Side-chain changes in a minibinder for a Tat pathway signal sequence domain protein

Our target is a Tat pathway signal sequence domain protein from Alphaproteobacteria.

Here is the target sequence: MMIQSQVYKAVCALAVLTSLGGAAMAQDTATPPTAVPSPVGVAIELNALQDQAGACRLSFMAQNKAQIAIETAVYEAVLFDRAGEVMLLTLFDFRELPAGRPRVRQFDVAGVACADLGRVLINGASQCQSSGDGDLCEAGLGLSSRTEVELLG

And here is the starting minibinder: SLSESEAELMERIRAFFKKLREVLRKYLGGDPEALAEGLVEAAKIIVPIDSEEEAEEIKRELVEELRKLGKGPNRVEVQRVFQRVLERAAERQ

Here is the predicted structure of the unmutated complex.
Amino acid sequence: MMIQSQVYKAVCALAVLTSLGGAAMAQDTATPPTAVPSPVGVAIELNALQDQAGACRLSFMAQNKAQIAIETAVYEAVLFDRAGEVMLLTLFDFRELPAGRPRVRQFDVAGVACADLGRVLINGASQCQSSGDGDLCEAGLGLSSRTEVELLG
Amino acid sequence: SLSESEAELMERIRAFFKKLREVLRKYLGGDPEALAEGLVEAAKIIVPIDSEEEAEEIKRELVEELRKLGKGPNRVEVQRVFQRVLERAAERQ
Repeated sequence: MMIQSQVYKAVCALAVLTSLGGAAMAQDTATPPTAVPSPVGVAIELNALQDQAGACRLSFMAQNKAQIAIETAVYEAVLFDRAGEVMLLTLFDFRELPAGRPRVRQFDVAGVACADLGRVLINGASQCQSSGDGDLCEAGLGLSSRTEVELLG
Repeated sequence: SLSESEAELMERIRAFFKKLREVLRKYLGGDPEALAEGLVEAAKIIVPIDSEEEAEEIKRELVEELRKLGKGPNRVEVQRVFQRVLERAAERQ
């Protein structure tokens, strides 16, 4: 069926995962003083979109504001076009998110021009591993965007 | 209405990811045939698989590809296999 063929393509589109370990050379990241009485969990900002050859590169700034490191954070994502149609259902591997430190995570989404992207939805965590109790990846998850593309969940 | 159509789509997407999470939690790192069966069940939520023959073909391809990943694949590796097999199935339609 024609409509279901579009859904097939949305599920089948492969997100190219490029991990740019942007660790600073020398780390002096002492734990910052926590002045907020109810610290939130992970904050993810869609920071930039950049056309690559045959793909749209999504750059996220992710900061684990909890005091416990997250060893593995894999998020479920849905990309919508500007008409609101689903383009892709995929997993974004944010990898480790050390306590307090911001990380840049970049994903090249093949077959997508950045101009066609309308919204990104974070559906939840596919995997969240840490030494702490509870769901550090989803509890208190803050989403924002500095681009025309909305990030929501 | 258009908003109800969007709500129906969103519920199907949520059901798909919920099923996928359950399948991966239960079968990741186990028997590739059991994992493939679960992935076919997840696929049925979001794509029509119109016959047992098509479902078996997809399952067979999943098993073949999952075995190539070796022991202890992670969720992202399994998702990539899943997406690749479904894409090939869509091209056959």

Every structure and binding outcome that follows comes from a prediction model, and none has been measured.

We begin with three binder changes: F17I, V47W and L86W. Phe17, in helix 1, rests against target Glu76, Leu89 and Asn123. Loop residue Val47 grazes target Val7 and Tyr8, and Leu86, in helix 4, grazes target Val11 and Cys12. This variant is expected to be a much weaker binder, so the starting design remains our baseline. It cannot be placed reliably on the target. Losing the aromatic ring may cost packing, or the bulky tryptophans may crowd the interface, but we cannot separate these effects.

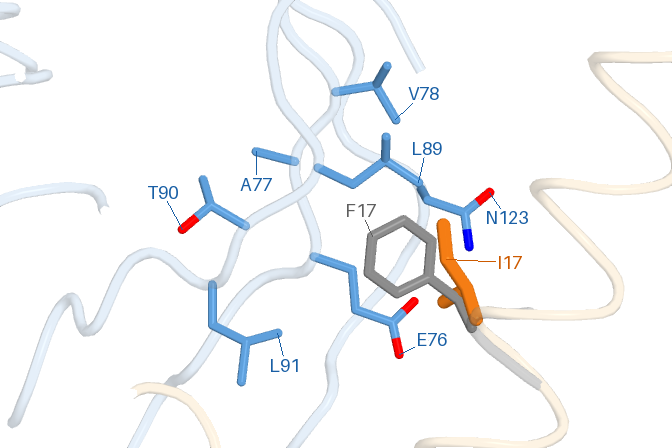
F17I overlaid on the earlier pose, with the old side chain gray, the new one orange, and target residues including Glu76, Leu89 and Asn123 blue. Throughout, dashed lines are the polar contacts of just the one model drawn; a bond that most other predictions lack is treated as absent in the text.

Next is R75P, in helix 4. Arg75 hydrogen-bonds to the backbone of target Ser126 and lies against both it and Gln127. The change is predicted to be neutral, and we leave it behind. Pro75 still meets target Gln127, while binder Ile46 gains contact with target Leu89, which might offset the lost bond.

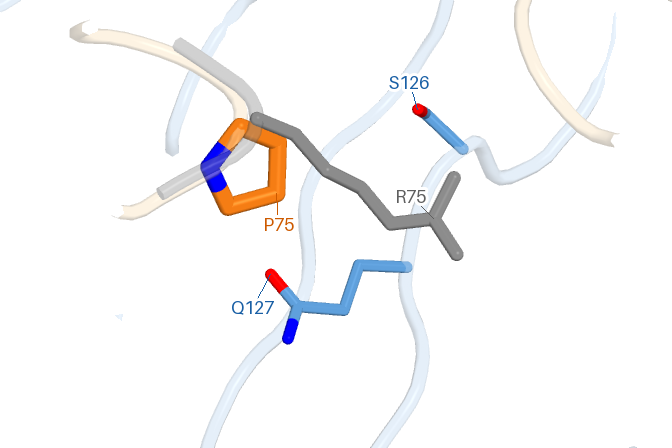
R75P beside target Ser126 and Gln127.

Now take I13E, F16L and R80M together. In helix 1, Ile13 sits against target Val78 and Leu89, and Phe16 just brushes that leucine. Arg80, in helix 4, contacts target Leu17. The combination is predicted to be highly deleterious, and the baseline stands. No dependable bound structure emerges. A charged glutamate facing hydrophobic side chains is a plausible cause, although the other changes may share the blame.

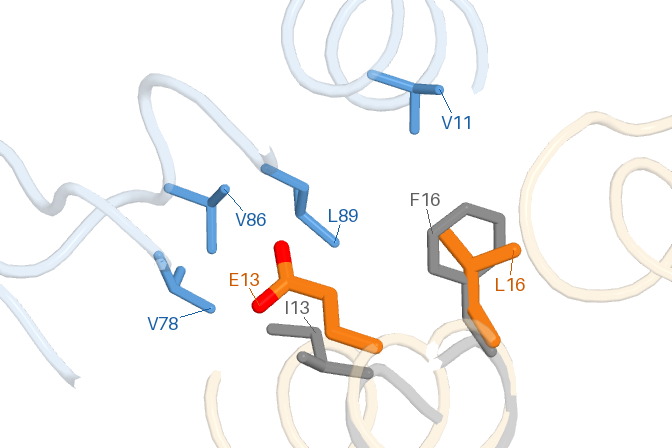
I13E and F16L overlaid on the earlier pose, near target Val78 and Leu89.

D50E lengthens an acidic loop residue that has no consistent contact with the target. We expect a stronger binder from this variant, and it becomes the baseline. Glu50 only just reaches target Gln4, while binder Met10 loses its packing against target Phe80. The extra reach may help, but so faint a contact does not really explain the gain.

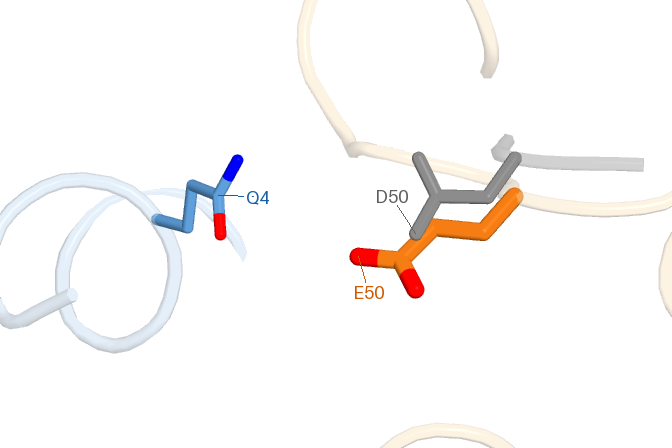
D50E beside target Gln4.

Consider I46M, V76E and A89F. Ile46, in helix 2, leans on target Val11. In helix 4, Val76 contacts target Leu17 and Asp93, and Ala89 skims target Tyr8. Together these are predicted to be very harmful, so we keep none. The binder shifts: Met46 meets target Leu89, Phe89 finds no stable partner, and Glu76 sits close to target Asp93. Repulsion between those two acids is a likely contributor, even though binder Arg75 gains a salt bridge to the same aspartate.

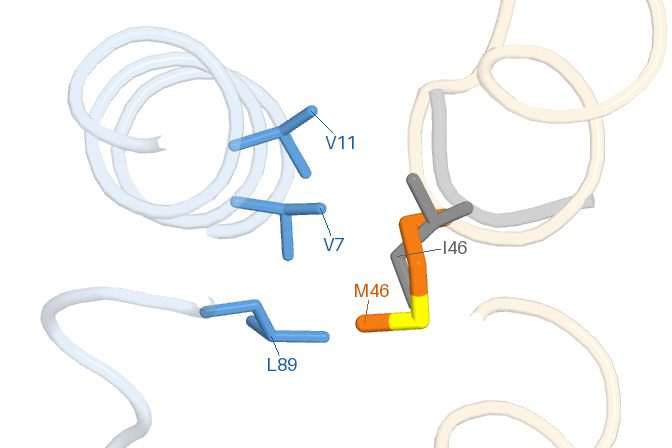
I46M with target Val7, Val11 and Leu89.

We return to position 75 with R75N. In this baseline, the arginine bonds to the backbone of target Ser126 and rests on target Gln127. A far weaker binder is expected, and Arg75 stays. Asn75 touches and hydrogen-bonds to target Gln127 but loses the bond to Ser126. It is tempting to blame that loss, yet proline gives up the same bond in the starting design at no apparent cost. The contacts alone do not account for the difference.

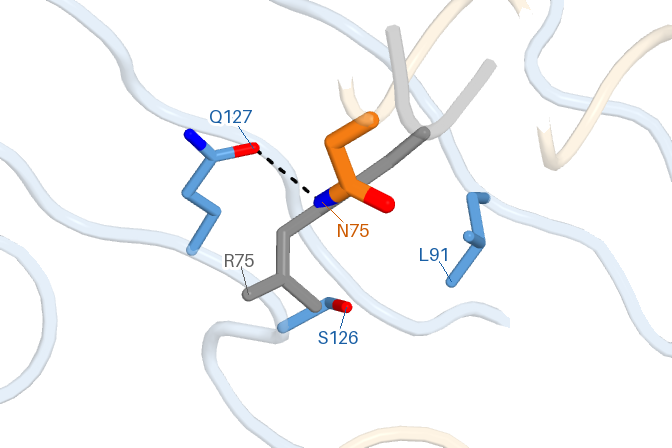
R75N with target Leu91, Ser126 and Gln127.

What about the same substitution in helix 1, R21N? Arg21 lies against target Glu76 and forms a salt bridge with it. This change is predicted to be deleterious, and we set it aside. Asn21 hydrogen-bonds to target Glu76 and Ser126, but the binder moves, and its loop residues Val47 and Pro48 lose contacts with target Gln4, Tyr8 and Val11. A short, neutral amide probably cannot replace the reach and charge of arginine opposite an acid.

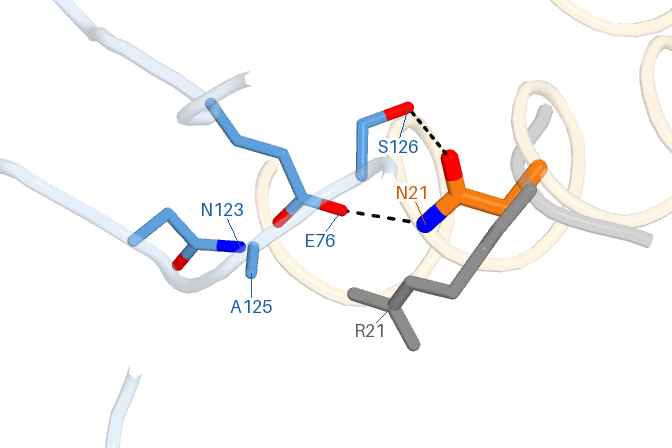
R21N with target Glu76, Asn123 and Ser126.

Q79M replaces a helix 4 glutamine that sits against target Leu91. It is predicted to be strongly beneficial, and it joins D50E in the baseline. Met79 covers target Thr90 as well as Leu91. Elsewhere, binder Arg75 adds a hydrogen bond to target Ser126, and binder Pro48 leaves target Gln4. Methionine is similar to glutamine in length and flexibility but lacks the polar amide, which likely makes it a better neighbor for leucine.

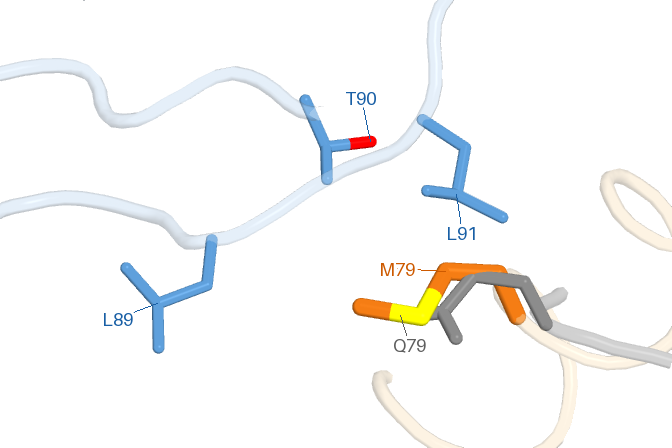
Q79M with target Leu89, Thr90 and Leu91.

Our next variant combines E6S, R80D and Q83N. Neither Glu6, in helix 1, nor Arg80, in helix 4, has a persistent target contact in this baseline. Gln83, also in helix 4, hydrogen-bonds to target Thr90 and the backbone of target Leu89. The set is predicted to be helpful, so all three carry forward. Ser6 brushes target Leu14, Asp80 has no regular partner, and Asn83 keeps only the backbone bond. As the binder resettles, its Ile46 picks up target Tyr8 and its Met79 picks up target Leu89. That added packing may be the benefit, though no single change can take the credit.

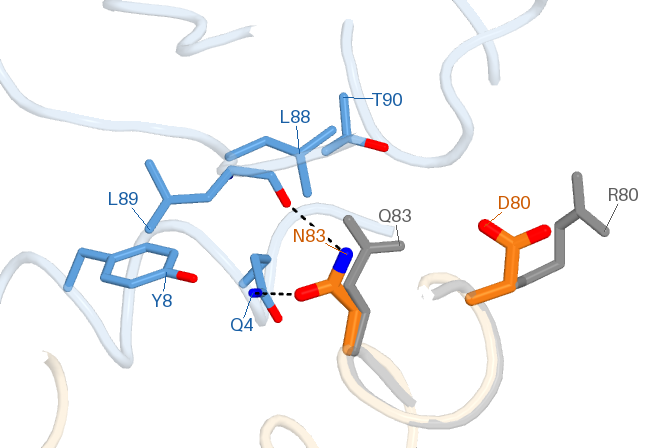
Q83N and R80D, with the old binder overlaid on the new pose, near target Tyr8, Leu89 and Thr90.

Now we have L2D, L62M and R75P. Leu2, in a loop, and Leu62, in helix 3, make no sustained target contact, while Arg75 hydrogen-bonds to target Ser126 and Gln127. The result is expected to be a weaker binder, leaving the baseline as it is. Asp2 and Met62 remain unengaged, Pro75 only grazes target Leu91 and Gln127, and the packing just gained disappears as the pose moves. Arginine may matter more now that it bonds more extensively, but the accompanying changes keep that uncertain.

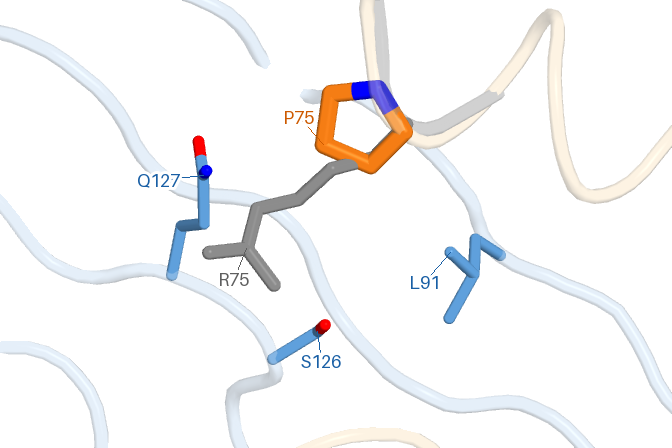
R75P with target Leu91, Ser126 and Gln127.

S1F puts an aromatic ring at the binder's amino terminus, where Ser1 has no lasting target contact. The prediction is that it is harmless but no improvement, so we retain serine. The pose shifts and binder Ile46 loses target Tyr8. Phe1 finds no partner either, which probably explains why it matters so little.

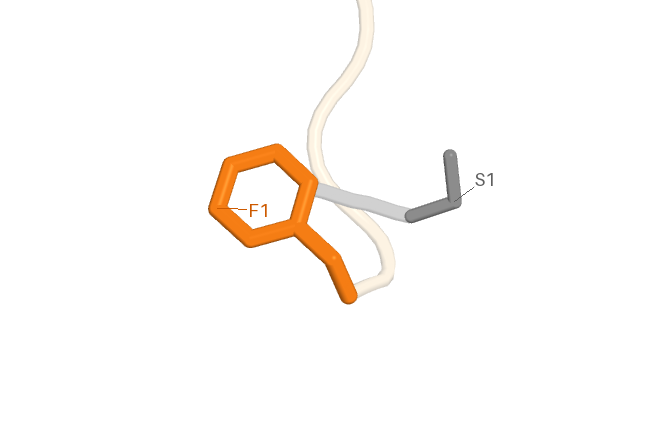
S1F, with the old binder overlaid on the new pose and no target residue near enough to draw.

With V47R, a charge replaces the loop valine that rests on target Val7. We expect neither a stronger nor a weaker binder, and Val47 stays. Arg47 makes no consistent contact, and binder Ile46 loses target Tyr8. However, in the shifted pose binder Leu9 meets target Val86 and binder Phe17 meets target Val78, so helix 1 may compensate.

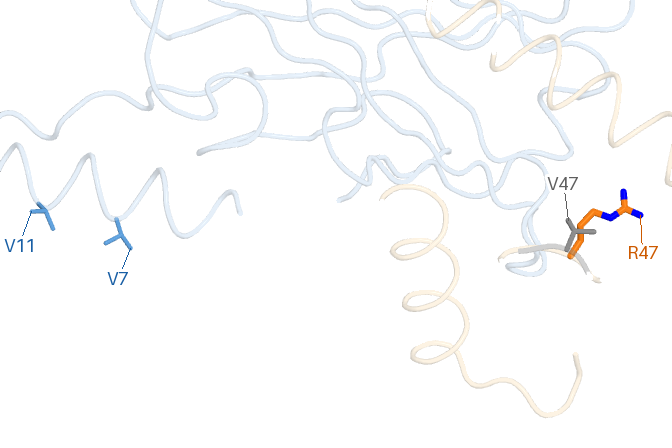
V47R near target Val7 and Val11.

Here are three tyrosines at once: F16Y, M79Y and E91Y. Phe16 now lies against target Leu89, Met79 spans target Leu89, Thr90 and Leu91, and Glu91, in helix 4, has no regular target partner. This variant is predicted to be harmful, and we do not adopt it. Tyr16 and Tyr79 keep their predecessors' neighbors, and Tyr91 remains unengaged. Tyr79 also bonds to the backbone of target Leu89, but binder Asn83 loses its own bond there, and binder Ile46 leaves target Tyr8. Perhaps the larger ring displaces Asn83, although M79Y is not tested alone.

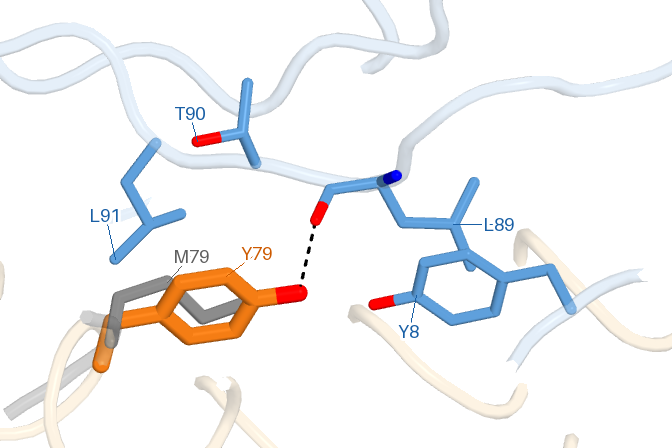
M79Y with target Tyr8, Leu89, Thr90 and Leu91.

L2V shortens a loop leucine that has no stable hold on the target. Its predicted effect is neutral, and the baseline is unchanged. Although the pose shifts, Val2 makes no lasting contact either, suggesting that this side chain contributes little to the interface.

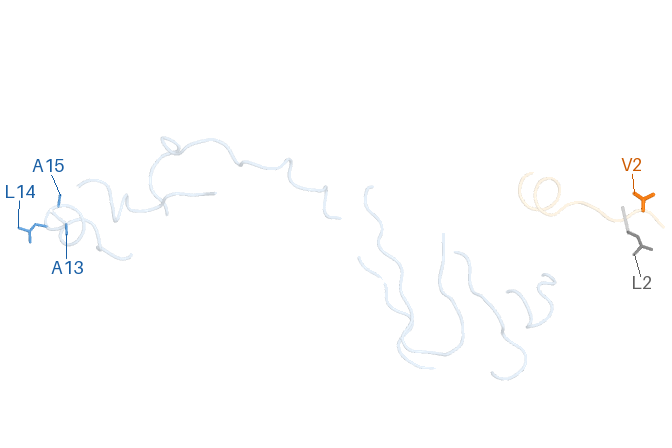
L2V near target Ala13, Leu14 and Ala15.

M10Y takes us back to helix 1, where Met10 contacts target Leu121. The variant is expected to bind about as well as the baseline, so we keep methionine. Tyr10 lies against target Phe80 and hydrogen-bonds to target Arg119. With the accompanying shift, binder Leu9 and Phe17 gain target Val86 and Val78, respectively. This looks like an exchange of contacts of similar worth.

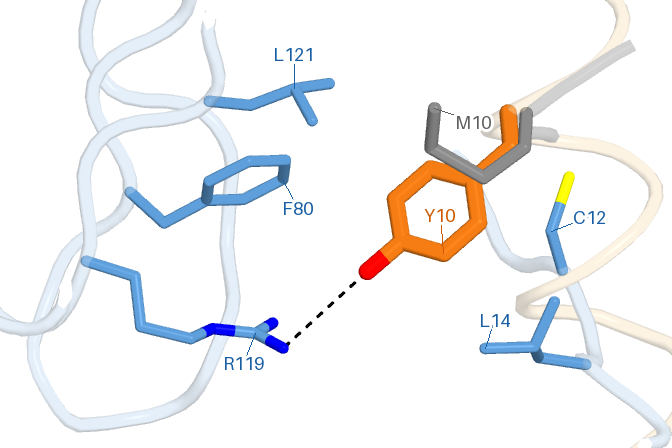
M10Y with target Phe80, Arg119 and Leu121.

The best design overall carries E6S, D50E, Q79M, R80D and Q83N. It is expected to be a much stronger binder than the start, and its interface is predicted with confidence.

Here is its sequence: SLSESSAELMERIRAFFKKLREVLRKYLGGDPEALAEGLVEAAKIIVPIESEEEAEEIKRELVEELRKLGKGPNRVEVMDVFNRVLERAAERQ

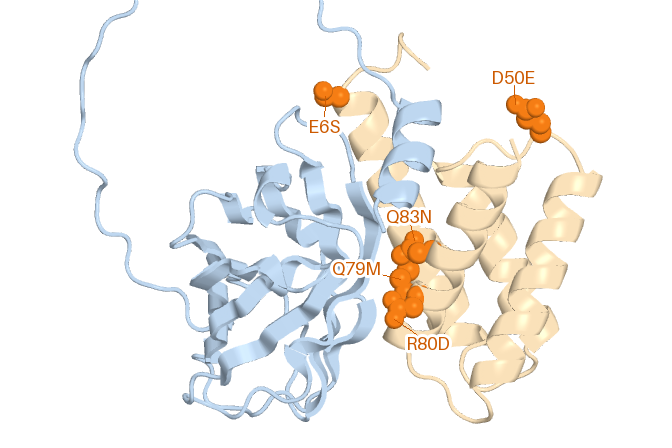
The final complex, with the target pale blue, the binder pale orange, and side chains that differ from the start as orange spheres.

So what does this target want from a binder? The predictions favor hydrophobic packing around target Val78, Leu89 and Leu91, supplied by binder Ile13, Phe16, Phe17, Ile46, Val76 and Met79. The clearest single lesson is a flexible, nonpolar side chain at binder position 79. Around that patch, they favor arginine at binder position 21, opposite target Glu76, and at position 75, beside target Ser126 and Gln127, although proline is tolerated at 75 in the starting design. The favored design also keeps an amide at position 83 bonded to the backbone of target Leu89, and has glutamate at position 50 for reasons that remain unclear.

Binder positions 1, 2, 10 and 47 each tolerate the single change tried. The predictions argue against asparagine at 21 or 75. More tentatively, because these come from combined changes, they disfavor an acid at 13 facing the hydrophobic patch, an acid at 76 beside target Asp93, loss of the aromatic ring at 17, and tyrosine at 79.